# Shaping a minibinder against FeaR

The target is FeaR, a transcriptional regulator from Enterobacterales, and the starting design is a 67-residue minibinder.

Target sequence: VGSITRLLQESMNNPALSETESEAALQAMVCLLRPVLHQRESVQPRRERQFQKVVTLIDDNIREEILRPEWIAGETGMSVRSLYRMFADKGLVVAQYIRNRRLDFCADAIRHAADDEKLAGIGFHWGFSDQSHFSTVFKQRFGMTPGEYRRKFR

Starting design: MSKKEKEKLKKIINILKIQAKIVQQLIKNIDDDDDDDDDDDDDEFELLLLFEKIMERYDSYQIILNQ

In silico complex, binder last:
């Protein structure tokens, strides 16, 4: 485990090393680990209910400044480490998940906005203080800018 | 961005995706074994930090690719 972690960290720190060799080595690791690791996967209803509780809390408080990992953990009765692990198990990062949910609410707001409503106001309303950043991450998530989205879904 | 630069970026993104998958599986393996083992807390924490770092870099490169 420690050796694999160190190799992964070195690969990240030195991306100029052969990309082809790094990909092949990583794919070989996946192939060798998949049979052992995959067999341990199981459905756990308690963990799923707790995850849904966290998701609901996030949605209910999506506009709030206090919506941070520490606050979420406290409100749901878990440690911050457990919260991070819960999202990592799903292939998610808590901060990125919150940002993406805010973008989802922005997209819904754009679909229902009046024609004269400013897009910067929508981004600000949902927690984005930088219009350029808002447009960039919105485009990453939806494949088009907020302005293009509004034109397409009016 | 040139076609060469886009292809290089796509390869880097693929490597990051595979790295994230490996780290995710290692985290799951520790979680399934024993939650009461204090010696494993440092190893799990390192894996969680590594996962976050990989996903941040993946996210950043996806943004660049989609510009």

The binder has two helices joined by an aspartate-rich loop. Its first helix lies against target Leu8, Leu26 and Val30, while its second runs from target Arg81 and Arg85 past Val93 toward Gln140. All structures and changes in binding described here are computed, and none has been checked by experiment.

Each variant is compared with the working design, the best so far. Substituted residues always belong to the binder.

## 1. Asn14 to His, Gln24 to Met, Leu47 to Ser, Glu56 to Tyr

Asn14 hydrogen-bonds to target Glu23, and Gln24 to the target backbone at Ala88 and Asp89. Leu47 and Glu56 only graze the target. How do these substitutions rate together?

Result: Very harmful, most likely. The variant cannot be placed reliably on the target. Methionine cannot replace Gln24's hydrogen bonds, but no single substitution can be blamed.

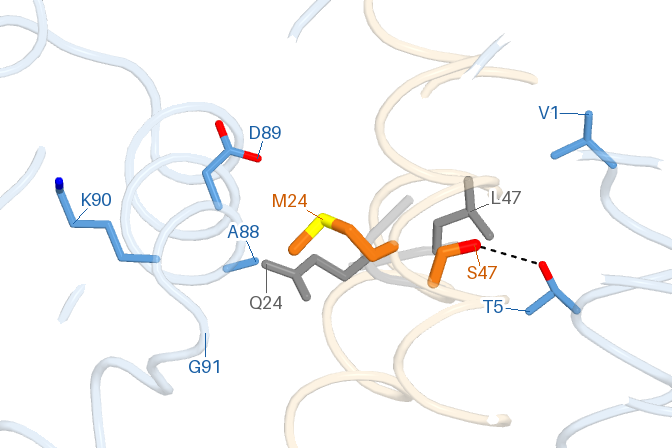
Gln24 to Met and Leu47 to Ser near target Thr5, Ala88 and Asp89, with old side chains gray, new ones orange and target residues blue. Here and below, any dashes link polar atoms that lie close in one sampled model; the text follows the consensus of the predictions, so the two can differ.

## 2. Asp59 to Glu

Asp59 rests against target Gln96, forms a salt bridge with Arg99 and hydrogen-bonds to Gln140. Does glutamate compromise binding?

Result: Yes, predicted binding is compromised, and no dependable pose emerges. The charge is unchanged, so the extra length may misplace the carboxylate.

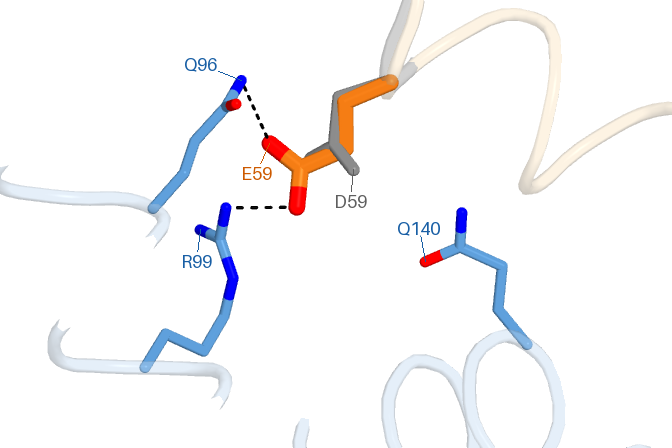
Asp59 to Glu beside target Gln96, Arg99 and Gln140.

## 3. Phe51 to Tyr

Phe51 lies against target Ala88, Gly91 and Val93. What is the call on tyrosine: keep, cut or indifferent?

Result: Keep; predicted binding improves, and this becomes the working design. Tyr51 gives up Val93 but hydrogen-bonds to the target backbone at Gly91 and Leu92. Its hydroxyl probably anchors the ring to this loop.

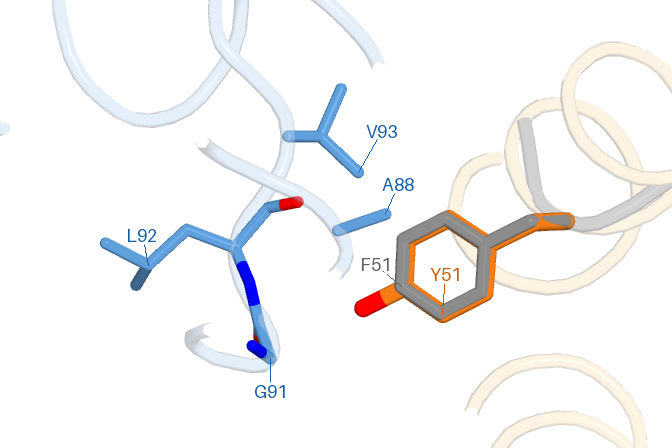
Phe51 to Tyr among target Ala88, Gly91, Leu92 and Val93.

## 4. Gln24 to Asn

Gln24 hydrogen-bonds to the target backbone at Ala88 and Asp89. Could asparagine cost the binder some grip?

Result: Yes, the modelled grip loosens sharply, leaving the pose uncertain. The same amide, one carbon shorter, probably cannot reach that backbone.

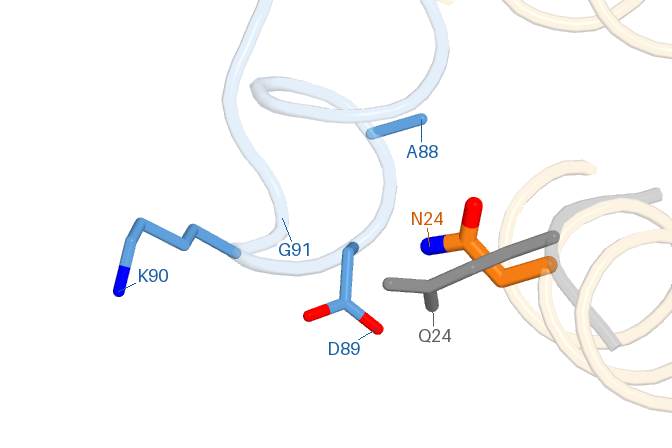
Gln24 to Asn near target Ala88 and Asp89.

## 5. Asn14 to Leu

Asn14 hydrogen-bonds to target Glu23. Is the leucine variant at least as good as the working design?

Result: Yes, it roughly matches it in prediction, but is not adopted. Leu14 only brushes Glu23, so the hydrogen bond appears dispensable.

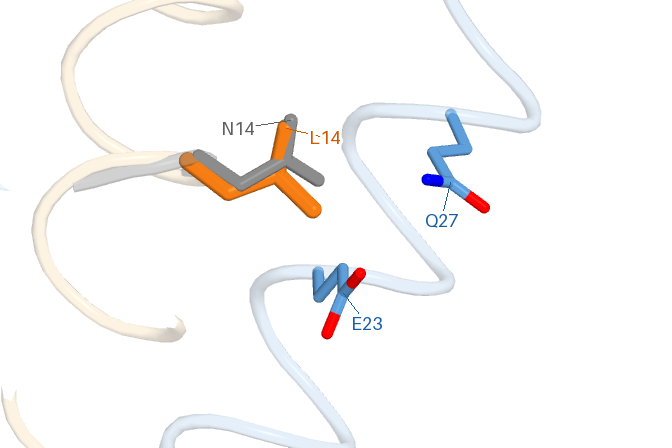
Asn14 to Leu beside target Glu23 and Gln27.

## 6. Asn29 to Trp

Asn29 touches target Leu37. Which way does tryptophan move binding?

Result: Neither way, by prediction, and asparagine stays. Trp29 meets target Val1 instead, apparently trading one peripheral contact for another.

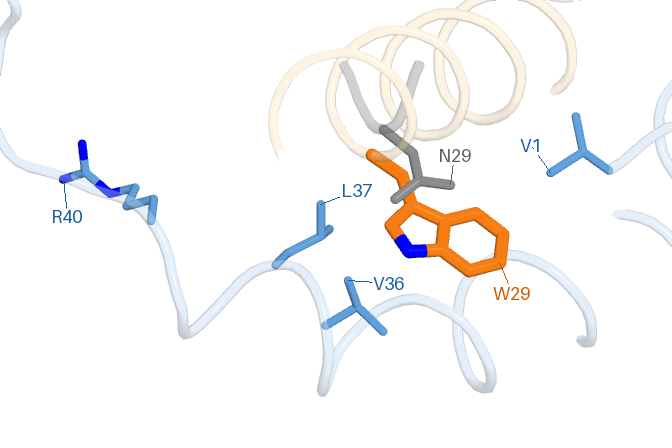
Asn29 to Trp near target Val1, Val36 and Leu37.

## 7. Gln62 to Asn

Gln62 makes glancing contact with target Gln140. How does asparagine rate here?

Result: Neutral, most likely, and glutamine stays. Asn62 is equally aloof, suggesting that length matters little where an amide has no firm partner.

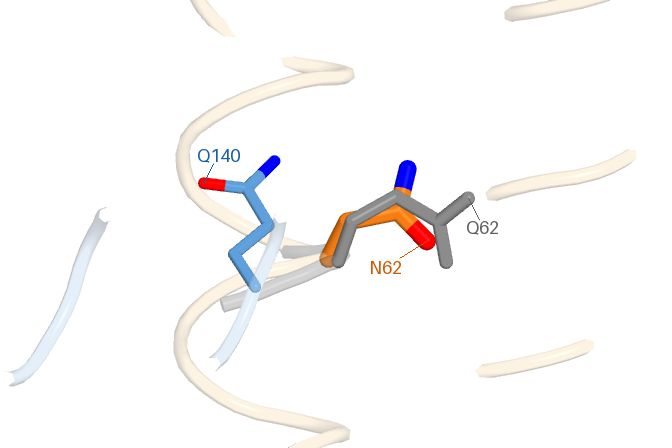
Gln62 to Asn near target Gln140.

## 8. Leu50 to His

Leu50 nestles against target Thr5, Leu8 and Gln9. Does histidine compromise binding?

Result: Yes, computed binding is weaker. His50 gains a hydrogen bond to Gln9 but loses Leu8. A bond between polar groups that water could also satisfy probably does not repay the lost hydrophobic packing.

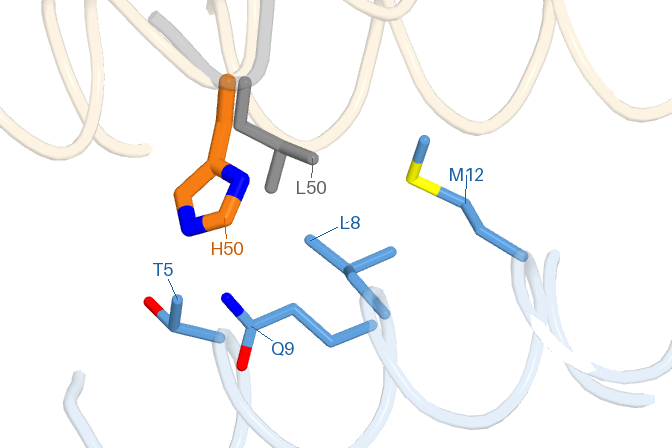
Leu50 to His against target Thr5, Leu8 and Gln9.

## 9. Ile22 to Met, Glu44 to Ala, Lys53 to Arg, Ile63 to Thr

Ile22 sits among target Leu8, Leu26, Met29 and Val30, and Glu44 forms a salt bridge with target Arg85. Lys53 touches target Met12, and Ile63 target Gln140. Keep, cut or indifferent?

Result: Cut; predicted binding worsens greatly. Met22 loses Leu8 and Leu26, and Ala44 has no lasting partner. Arg53 and Thr63 add hydrogen bonds to target Asn13 and Gln140, respectively. The lost packing and salt bridge may outweigh these, though the effects cannot be separated.

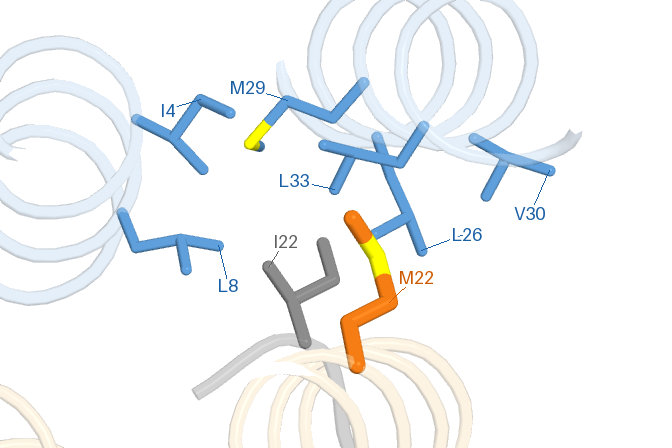
Ile22 to Met among target Leu8, Leu26, Met29 and Val30.

## 10. Lys28 to Leu

In the working design, Lys28 leans on target Asp89. Could leucine cost the binder some grip?

Result: No, the modelled grip tightens, and Leu28 joins Tyr51 in the working design. It still touches Asp89, while the backbones of binder Ile27 and Ile30 now hydrogen-bond to target Arg85. The benefit may be indirect, with leucine settling the helix end against that arginine.

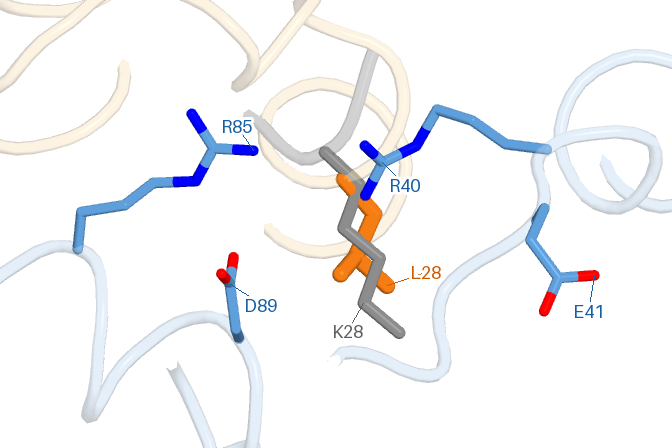
Lys28 to Leu near target Glu41, Arg85 and Asp89.

## 11. Asp59 to Glu, with Leu28 present

Asp59 still engages target Gln96, Arg99 and Gln140. Does glutamate at least match the working design in this setting?

Result: No, it is predicted to fall far short. Glu59 keeps the Arg99 salt bridge and hydrogen-bonds to Gln96, but loses Gln140. Some contacts along the binder's first helix also vanish, suggesting that the longer side chain shifts the whole fit.

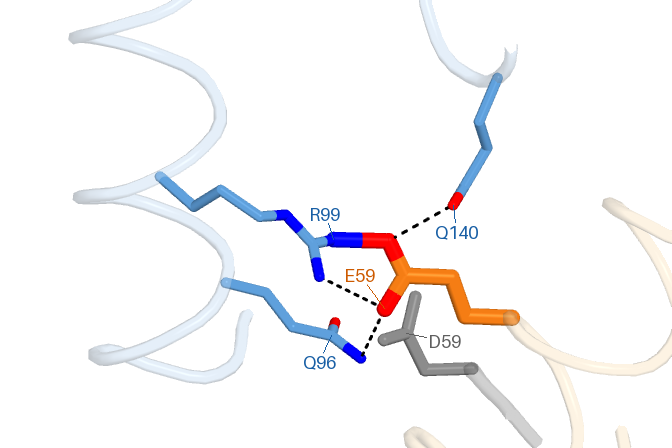
Asp59 to Glu with target Gln96, Arg99 and Gln140.

## 12. Tyr51 to Ile

Tyr51 lies on target Ala88 and hydrogen-bonds to the backbone of Gly91 and Leu92. Which way does isoleucine move binding?

Result: Steeply downward in prediction, with no trustworthy pose. Phenylalanine also lacks the hydroxyl yet holds a pose, so the aromatic ring's shape and reach probably matter too.

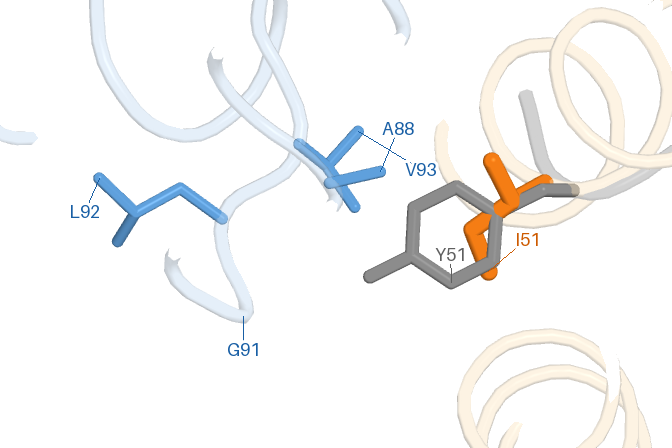
Tyr51 to Ile near target Ala88, Gly91 and Leu92.

## 13. Phe45 to Tyr

Phe45 rests on target Arg81. How does tyrosine rate here?

Result: Neutral, most likely, and phenylalanine stays. Tyr45 only skims Arg81 and makes no hydrogen bond to the target, so this hydroxyl seems to add nothing.

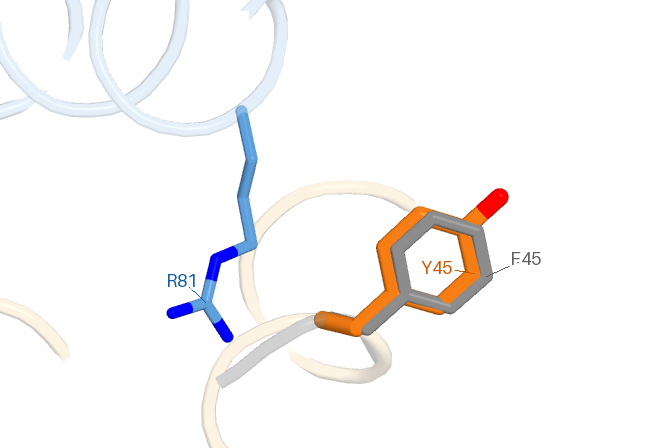
Phe45 to Tyr beside target Arg81.

## 14. Ile63 to Tyr

Ile63 sits against target Gln140. Does tyrosine compromise binding?

Result: Yes, predicted binding suffers badly. Tyr63 still touches Gln140, but binder Leu50, Tyr51 and Asp59 lose target Leu8, Leu92 and Gln96, respectively. Contacts grow near target Arg81, so the bulky ring may tilt the second helix.

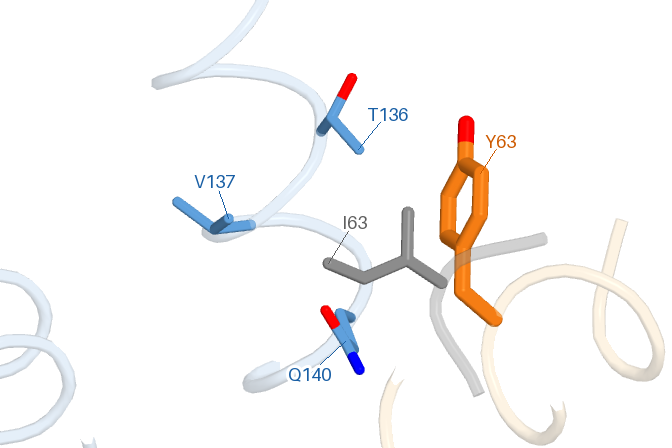
Ile63 to Tyr near target Thr136, Val137 and Gln140.

## 15. Asp59 to Leu

Asp59 pairs with target Arg99, flanked by Gln96 and Gln140. Is leucine a keep, a cut or indifferent?

Result: Cut; predicted binding worsens greatly, and no reliable pose is found. Leucine branches like aspartate but offers neither salt bridge nor hydrogen bond. Taken with glutamate, this suggests that both charge and length matter.

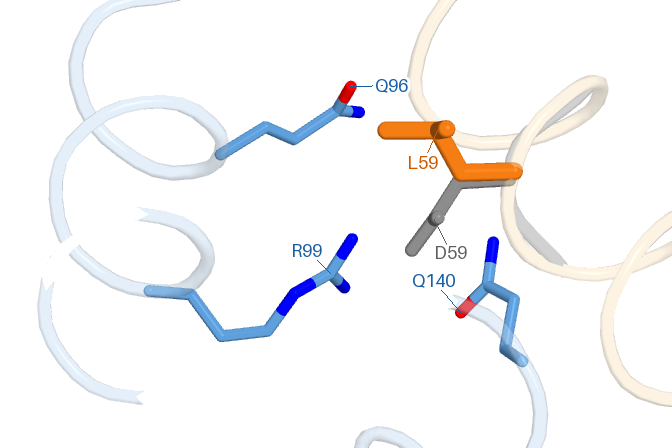
Asp59 to Leu, laid onto the working design's pose, beside target Gln96, Arg99 and Gln140.

## 16. Asn29 to Gln, Asp41 to Gln, Asp43 to Lys, Glu52 to Gln

Asn29 touches target Leu37, and Asp43 has no lasting partner. Asp41 grazes target Arg81, and Glu52 target Tyr84 and Val93. Could these substitutions cost the binder some grip?

Result: No, the modelled grip tightens, and all four are carried forward. Gln29 meets target Val36, Gln41 settles on Arg81, and Gln52 on Tyr84 and Val93, while Lys43 stays free. Binder Tyr51 regains Val93 but drops its Leu92 hydrogen bond. Closer packing or less crowded negative charge may help, but no substitution can be credited alone.

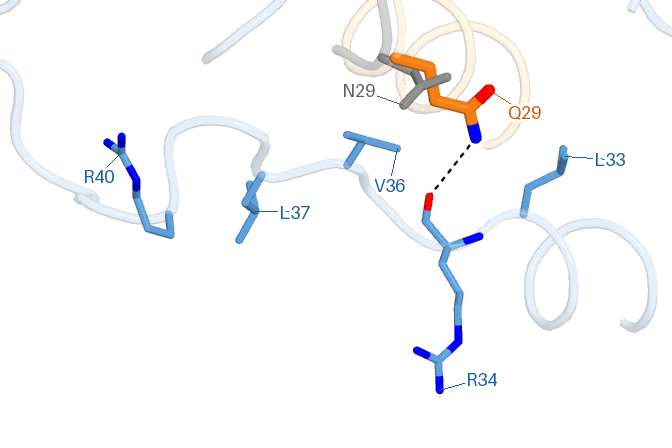
Asn29 to Gln near target Leu33, Val36 and Leu37.

## What FeaR wants from a binder

The best design carries Leu28, Gln29, Gln41, Lys43, Tyr51 and Gln52. It has a confidently modelled interface and is predicted to bind far better than the start.

Final design: MSKKEKEKLKKIINILKIQAKIVQQLILQIDDDDDDDDDDQDKEFELLLLYQKIMERYDSYQIILNQ

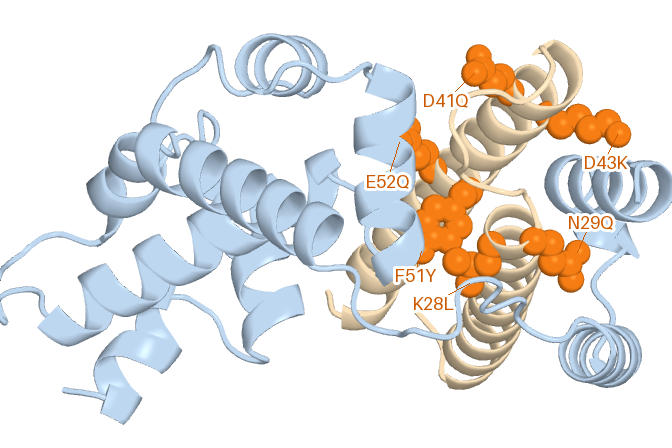
The final complex, with the target pale blue, the binder pale orange and side chains that differ from the start as orange spheres.

The predictions favor three closely fitted binder residues: Gln24, long enough to reach the backbone of target Ala88; Tyr51, with a ring and hydroxyl for the loop at target Gly91; and Asp59, a short acid facing target Arg99.

Around these, they favor leucine at binder positions 28 and 50 and a compact isoleucine at 63. Ile22 in the target's hydrophobic patch and Glu44 against target Arg81 and Arg85 also look worth keeping, though neither is tested alone. Positions 14, 29, 45 and 62 appear more tolerant.

The predictions argue against shortening Gln24, lengthening or neutralizing Asp59, removing the ring at 51, adding one at 63, or trading hydrophobic packing at 50 for a hydrogen bond.